The target, a bacterial uridine kinase: MAADHPTTPAGGAPEARGRGSRTVILLAGASGSGKSRLAAATGCPRLNLDDFYHDGDHPDLPHTLGIVDWDDPRSWDGEAAVAVVVALCRTGVADVPVYDIGHNRRSGHRLVDLQDAPVLVAEGVFAPEVVGPLRASGVAMDAVYLDRSRTATLLRRFLRDVAERRKPLPVLVRRGLALWRAEPGIRARALALGCRPVSMAEATRAVKAARSDPAG

The starting binder, a 125-residue nanobody: QVQLQESGGGLVQAGGSLRLSCAASGGTFSRLIMGWFRQAPGKEREFVAASRWSSGRTYYADSVRGRFTISRDNAKNTVYLEMNSLKPEDTAVYYCAASLRKYYITTLASEYDFWGQGTQVTVSS

Co-folded model of the target and the binder:
Amino acid sequence: MAADHPTTPAGGAPEARGRGSRTVILLAGASGSGKSRLAAATGCPRLNLDDFYHDGDHPDLPHTLGIVDWDDPRSWDGEAAVAVVVALCRTGVADVPVYDIGHNRRSGHRLVDLQDAPVLVAEGVFAPEVVGPLRASGVAMDAVYLDRSRTATLLRRFLRDVAERRKPLPVLVRRGLALWRAEPGIRARALALGCRPVSMAEATRAVKAARSDPAG
Amino acid sequence: QVQLQESGGGLVQAGGSLRLSCAASGGTFSRLIMGWFRQAPGKEREFVAASRWSSGRTYYADSVRGRFTISRDNAKNTVYLEMNSLKPEDTAVYYCAASLRKYYITTLASEYDFWGQGTQVTVSS
């Protein structure tokens, strides 16, 4: 049998062997903040972290007031999300569940294949929850919270419109207050977990910078 | 605009083999994910197999893994589904589909952009 030819590299170059890893941009933000637009605007592959919710019949789901609390991180499979992000950053390929919100169950799969893309945008309300585990795994990452500096302005406009209409005041005020009260806590948790606040312009620049300086 | 035309369907006995073809025309194929779906009467359309044209990377439904093989012929712009060890439950209309999704091969029919007309496969017991 003919022996394989040696594949010794020419020259005295150091051990600069194939980098398999990529950078993940973890994008957190409140529901409705526009975080899904970042991947589209930059052309980067997108991972929707909301696909990692547990099935609705999962035995350890958290409850508040007798119903499943889907805002609690225990409703969401953070270990699976971390494993997929690590696999995508290291190998470029991972099998990802698809979650059917209407039936509260997983309904399919995607084989995600990043090909030669150097950056992955992983986005979702629970993105902050994986910052620590991803940092511990050593993947290159930048964790950001999409900060809507105009939230107070939008809330003031909402309350002004409510005052002009006058009805149904108690319901509209209660709902507006609940939304207003929830946003600072979501933001505070994201920052405490290691996300830095950014505008959409700053997030776009972070993606572009990561593309120009791929993880090595 | 990408156009897809299936052929090769027919009647076959259980345990037999059949090869489906999907001729693609009217576009640039190197960016496509090519997929096969099937639909039995009264059931939802279900994923069978898919392949990225450029790399040949494949993805199979568990029900067909090891029995079906997806392949392509670049010269003919044709995607094949080689079906072996056919079972009566494989009886369905088989559809060729194509997706412009850049970064993933999906099992969701709603994420495929172009569809053929379908070809009937009947597996008799």

The site centers on the target strand from S107 to D113, flanked by loops carrying target G43 to P45 and L114 to A117. The nanobody's CDR3 loop pairs with this strand through backbone hydrogen bonds, while CDR2 reaches target D95, L111, D113 and Q115. Numbering is sequential along each chain, not by an antibody scheme.

All structures and binding outcomes here come from computed models of the complex, not from measurements. Each candidate is built on and compared with the baseline, the best design so far, and every swap is in the binder.

Binder Y103 hydrogen-bonds to the backbone of target G43 and rests against target C44, P45, L114 and A117, while binder I105 lies against target L111. Both also pair with the strand's backbone. Does Y103F/I105L help or harm binding? It helps greatly in the prediction, and this candidate becomes the baseline.

F103 keeps its contacts with target P45 and L114, L105 loses its packing, and the backbone pairing survives at both. Binder Y59 now touches target R110, and binder Y104 bonds to the backbone of target R46. The loop may sit more comfortably, though neither swap can be credited alone.

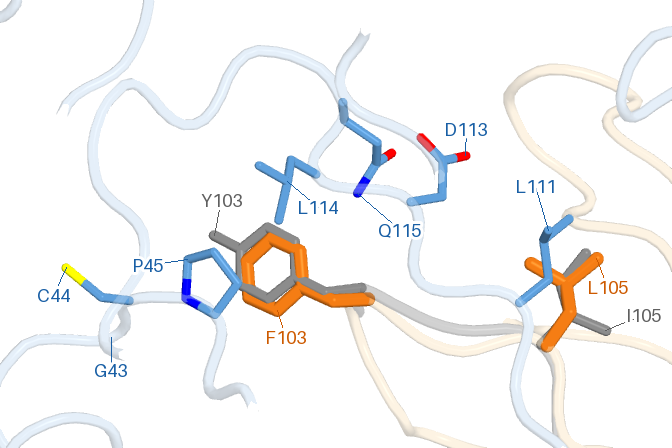
Y103F/I105L near target G43, P45, L111 and L114, with old side chains gray, new ones orange and target residues blue. In every panel, a dashed line is a polar contact in that particular model; some don't hold up in repeat predictions, and the text doesn't count them.

Binder R52 forms a salt bridge with target D113 and touches target Q115, while binder L108 meets target V98. If R52T/L108V were the only difference from the baseline, would binding stay the same? No, it is predicted to fall sharply, and the baseline stands.

No reliable bound arrangement emerges. Both replacements are shorter and may fail to reach their partners.

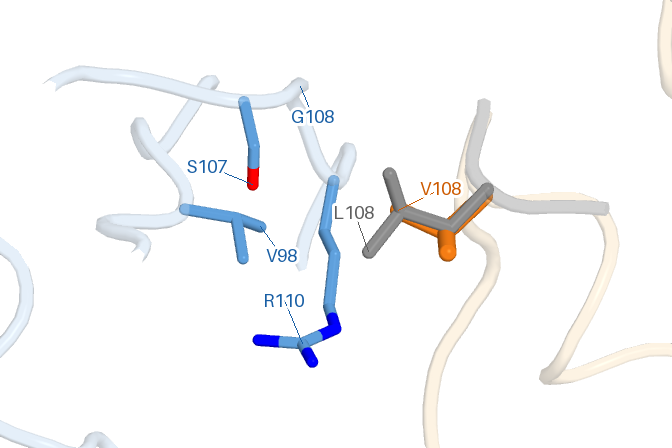
L108V overlaid on the earlier design's pose, near target V98, S107 and R110.

Besides bonding to the backbone of target R46, binder Y104 lies against target R110 and V112. Binder L108 touches target V98. Is binding gained or reduced with Y104Q/L108Y? Predicted binding is greatly reduced, so neither swap is kept.

The binder cannot be placed with confidence. Losing a broad ring at 104 could matter, as could crowding at 108.

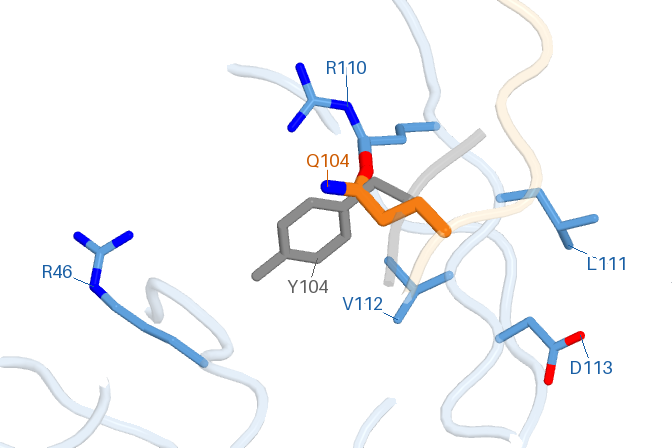
Y104Q beside target R46, R110 and V112.

Binder T58 only grazes target L111, whereas binder Y59 hydrogen-bonds to target D95 and nestles among target D95, R110 and L111. Does T58A/Y59T do anything to binding at all? Yes, it weakens it severely in the model, and the baseline is unchanged.

The new contacts are uncertain. Threonine has a hydroxyl but lacks tyrosine's reach and flat surface, which makes Y59T the likelier cause without clearing T58A.

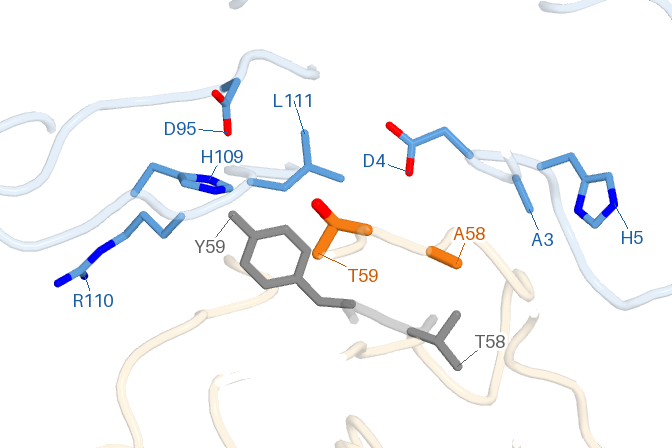
T58A/Y59T with target D95, H109, R110 and L111.

Binder F103 sits against target P45 and L114 while pairing with the backbone of target D113, and binder L108 contacts target V98. Is F103I/L108T worth pursuing for binding? No, it is predicted to bind far worse and is set aside.

There is no trustworthy pose to inspect. Branched isoleucine may fit poorly where a flat ring lay, and threonine offers valine less hydrophobic surface than leucine does.

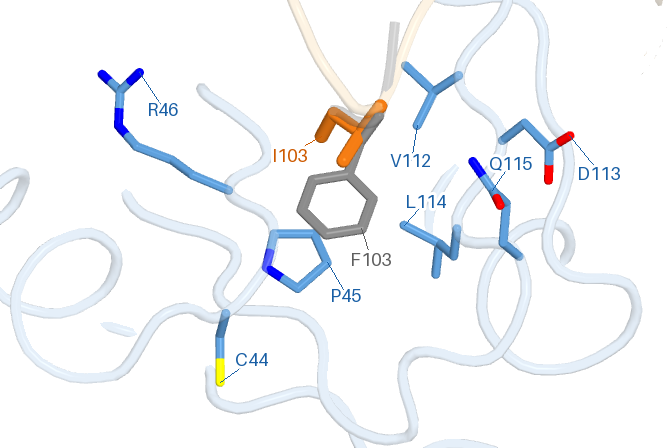
F103I among target P45, D113 and L114.

Binder Y104 spans target R46, R110 and V112, while binder T106 just brushes target H109 and R110. Does Y104D/T106A help or harm binding? It does major harm to predicted binding, and the baseline stays.

The model settles on no dependable complex. Aspartate might seem suited to a nearby arginine, but it probably cannot replace the ring's packing. The contribution of T106A is unknown.

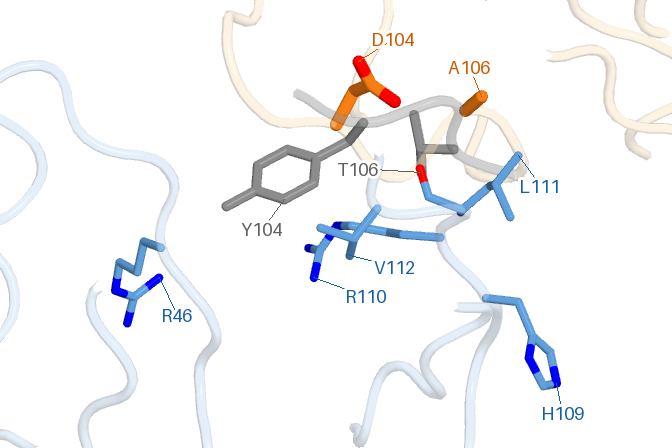
Y104D/T106A overlaid on the earlier design's pose, near target R46, H109, R110 and V112.

Binder T58 has only a glancing contact with target L111, the residue whose backbone pairs with binder L105. If T58M/L105E were the only change, would binding remain the same? No, a large decrease is expected, and the candidate is dropped.

Its placement is unresolved. Glutamate can make the same backbone bonds as leucine, so the trouble may be its charge beside hydrophobic target L111, or methionine's extra length at 58.

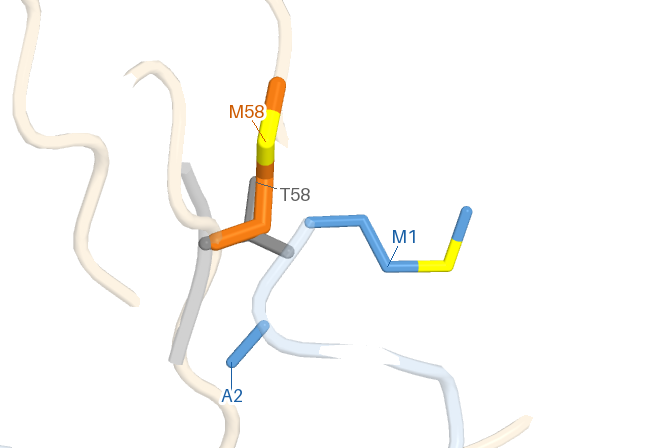
T58M overlaid on the earlier design's pose, with target M1 and A2.

Binder R57 lies along target L111 and D113, forming a salt bridge with the latter. Is binding gained or reduced with R57F? It is reduced by a wide margin in the prediction, so arginine stays.

This single swap is enough to leave the pose in doubt. Arginine offers a hydrocarbon stem to the leucine and a positive tip to the aspartate, and phenylalanine presumably cannot serve both.

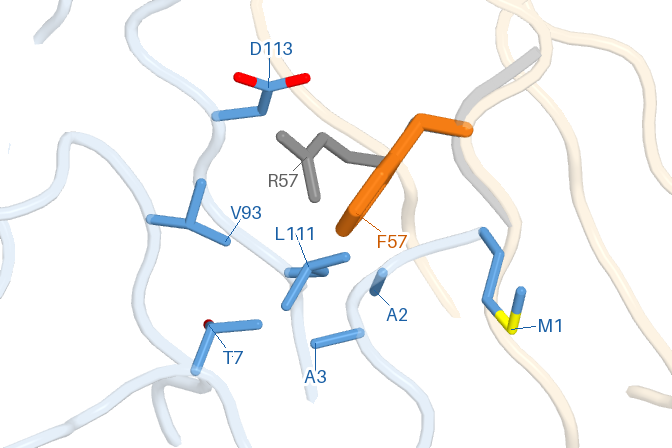
R57F overlaid on the earlier design's pose, near target V93, L111 and D113.

Binder R52 and R57 both form salt bridges with target D113, and they touch target Q115 and L111, respectively. Does R52N/R57F do anything to binding? Yes, it greatly weakens computed binding, and the baseline holds.

Again no convincing pose appears, perhaps because both positive charges are gone. Since R57F alone already causes a large drop, this says little about R52N.

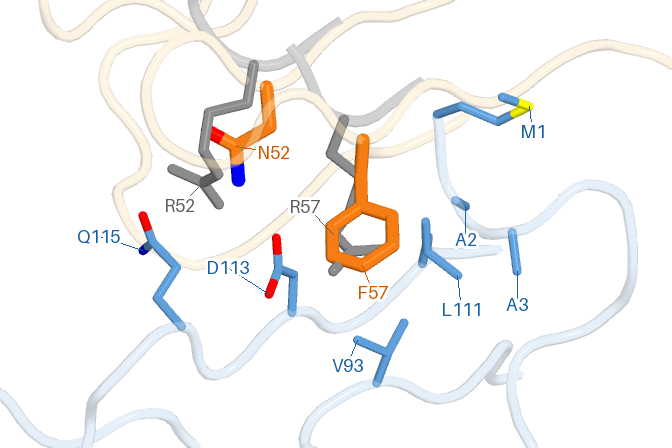
R52N/R57F overlaid on the earlier design's pose, near target L111, D113 and Q115.

Binder T106 makes only faint contact with target H109 and R110. Is T106S worth pursuing for binding? Yes, it is predicted to bind better and becomes the baseline.

S106 touches the same residues just as lightly. Elsewhere, binder R52 gains packing against target D113, and binder K102 loses its backbone hydrogen bond to target Q115. Removing a methyl group may let the loop settle, but the local contacts do not explain the gain.

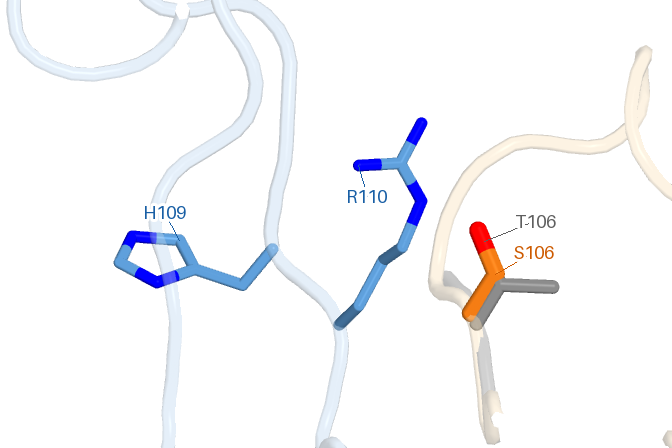
T106S beside target H109 and R110.

Binder R101 has no consistent target contact, while binder E111 forms a salt bridge with target R110. Does R101Y/E111D help or harm binding? It harms predicted binding, and the pair is not adopted.

The binder shifts, with Y101 bonding to the backbone of target R46 and Y104 losing its own bond there. Binder D111 keeps the salt bridge, and binder K102 regains its bond to target Q115. These trades do not reveal which swap is responsible.

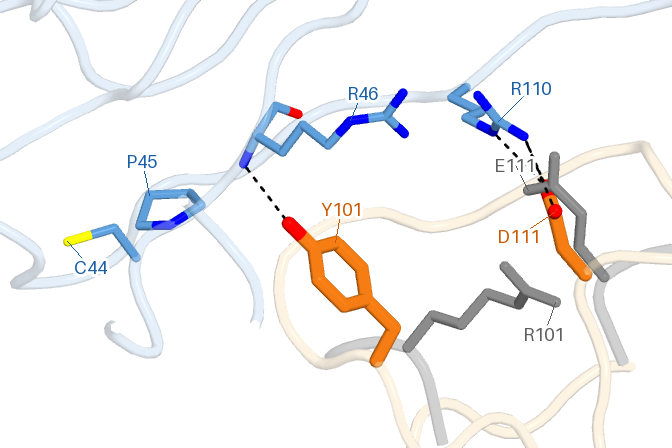
R101Y/E111D with target C44, P45, R46 and R110.

Binder R52 now holds target D113 by a salt bridge, packing and a hydrogen bond to its backbone, and also touches target Q115. Binder W53 has no stable partner on the target. If R52S/W53G were the only difference, would binding stay the same? No, it drops steeply in the model, and the baseline remains.

S52 scarcely reaches target D113. Binder S54 and S55 gain hydrogen bonds to target Q115 and D113, respectively, but binder R57 trades target L111 for V93, and binder Y59 loses packing against target D95 and R110. A shorter side chain and a flexible glycine may together unsettle CDR2.

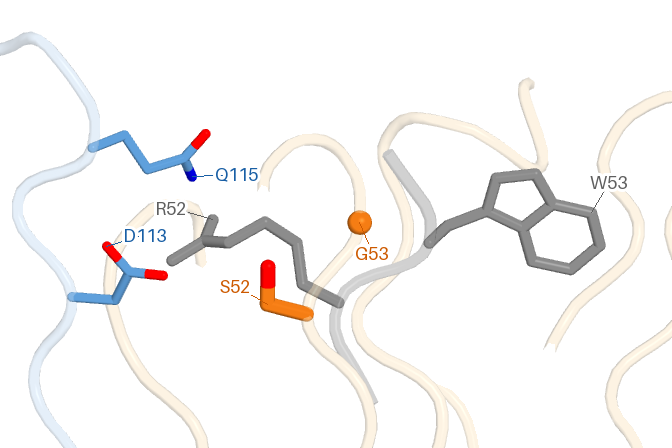
R52S/W53G near target D113 and Q115.

Binder E111 pairs its charge with target R110. Is binding gained or reduced with E111D alone? Predicted binding is reduced, so glutamate is retained.

The salt bridge persists, but binder R52 loses its packing against target D113. The shorter acid may reach its partner only at some cost to the fit elsewhere. This swap could also account for the decline with R101Y/E111D.

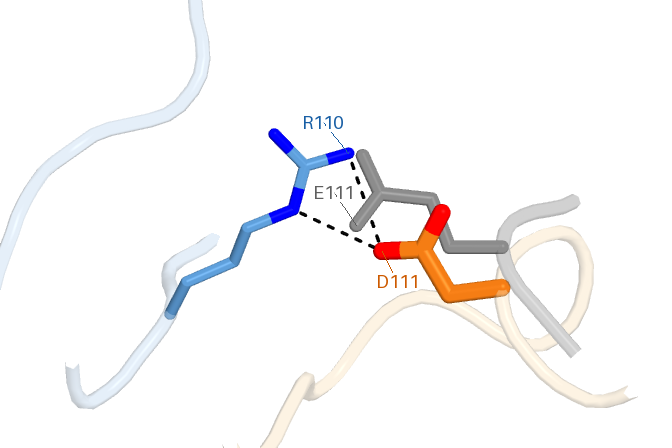
E111D beside target R110.

Binder R101 makes no lasting target contact, and binder K102 merely skims target Q115. Does R101Y/K102P do anything to binding at all? Yes, it strengthens predicted binding, and this candidate becomes the baseline.

In a shifted pose, Y101 hydrogen-bonds to the backbone of target R46, and the backbone of P102 bonds to target Q115. Binder R52 loses its salt bridge and packing with target D113, so those contacts appear dispensable here. Proline may stiffen the loop while tyrosine adds an anchor, but neither swap is tested alone.

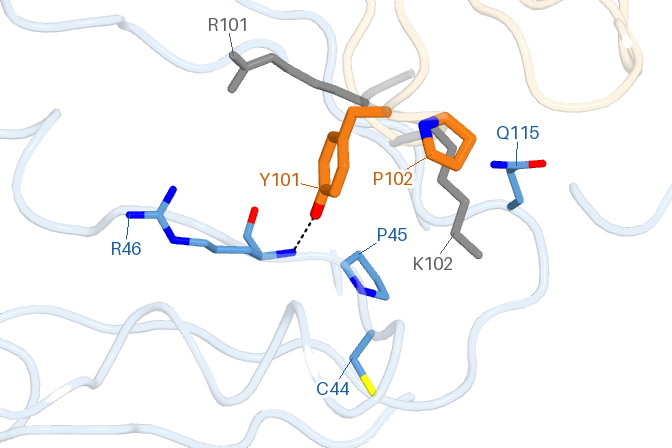
R101Y/K102P with the old binder overlaid on the new pose, near target P45, R46 and Q115.

Binder Y104 still bonds to the backbone of target R46 and rests on target R110 and V112. Is Y104N worth pursuing for binding? No, it is expected to bind worse, and tyrosine stays.

The binder moves, and N104 retains only the contact with target R110. Asparagine is probably too short to span the same three partners.

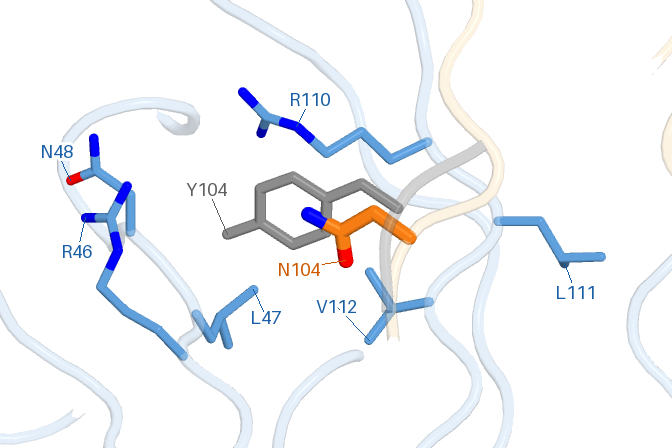
Y104N among target R46, N48, R110 and V112.

Binder Y104 contacts target R46, R110 and V112, and binder E111 forms a salt bridge with that same R110. Does Y104E/E111Q help or harm binding? It harms modelled binding severely, and neither swap is carried forward.

E104 touches target R110 and V112 and takes over the salt bridge, but the bond from this position to target R46 disappears. Binder Q111 hardly meets target R46 and R110, while binder F103 gains contact with target C44. Relocating the charge apparently cannot replace having both a ring and an acid against the arginine.

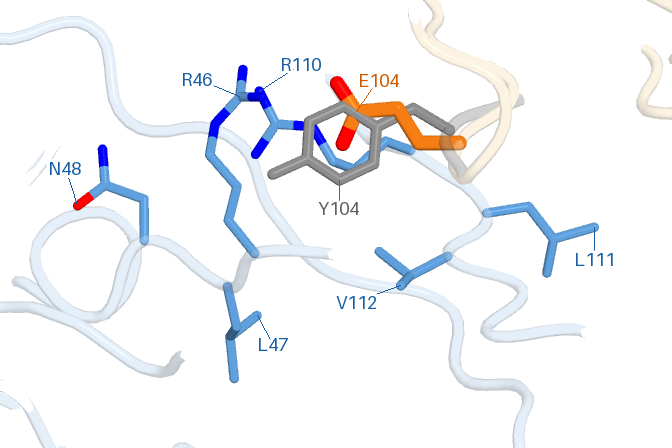
Y104E among target R46, N48, R110 and V112.

The best design carries R101Y/K102P/Y103F/I105L/T106S. It has a confidently modelled interface and is predicted to bind far better than the starting nanobody.

Its sequence: QVQLQESGGGLVQAGGSLRLSCAASGGTFSRLIMGWFRQAPGKEREFVAASRWSSGRTYYADSVRGRFTISRDNAKNTVYLEMNSLKPEDTAVYYCAASLYPFYLSTLASEYDFWGQGTQVTVSS

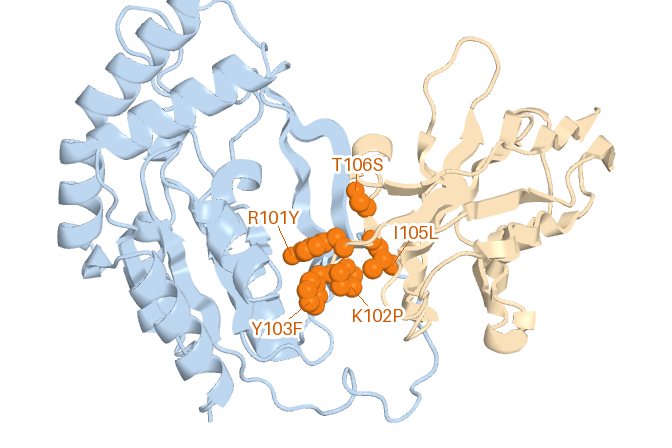
The whole final complex, with the target pale blue, the binder pale orange and side chains that differ from the start as orange spheres.

The predictions favor a CDR3 that pairs with the target strand, joining the backbones of binder 103, 105 and 107 to target D113, L111 and H109. Around that pairing, they favor phenylalanine at 103 against target P45 and L114, tyrosine at 104 across target R46, R110 and V112, and glutamate at 111 for target R110. Leucines at 105 and 108 and a small serine at 106 suit this arrangement. Tyrosine at 101 and proline at 102 are favored as a pair, reaching target R46 and Q115.

In CDR2, the models favor arginine at 57 for target L111 and D113. Support for arginine at 52 near target Q115 and tyrosine at 59 near target D95 is less direct, coming only from paired swaps.

For predicted binding, the clearest things to avoid are phenylalanine at 57, a shorter acid at 111 and a small polar replacement for the ring at 104. A charge at 105 and shorter side chains at 52, 59 or 108 are also suspect, though none is tested in isolation.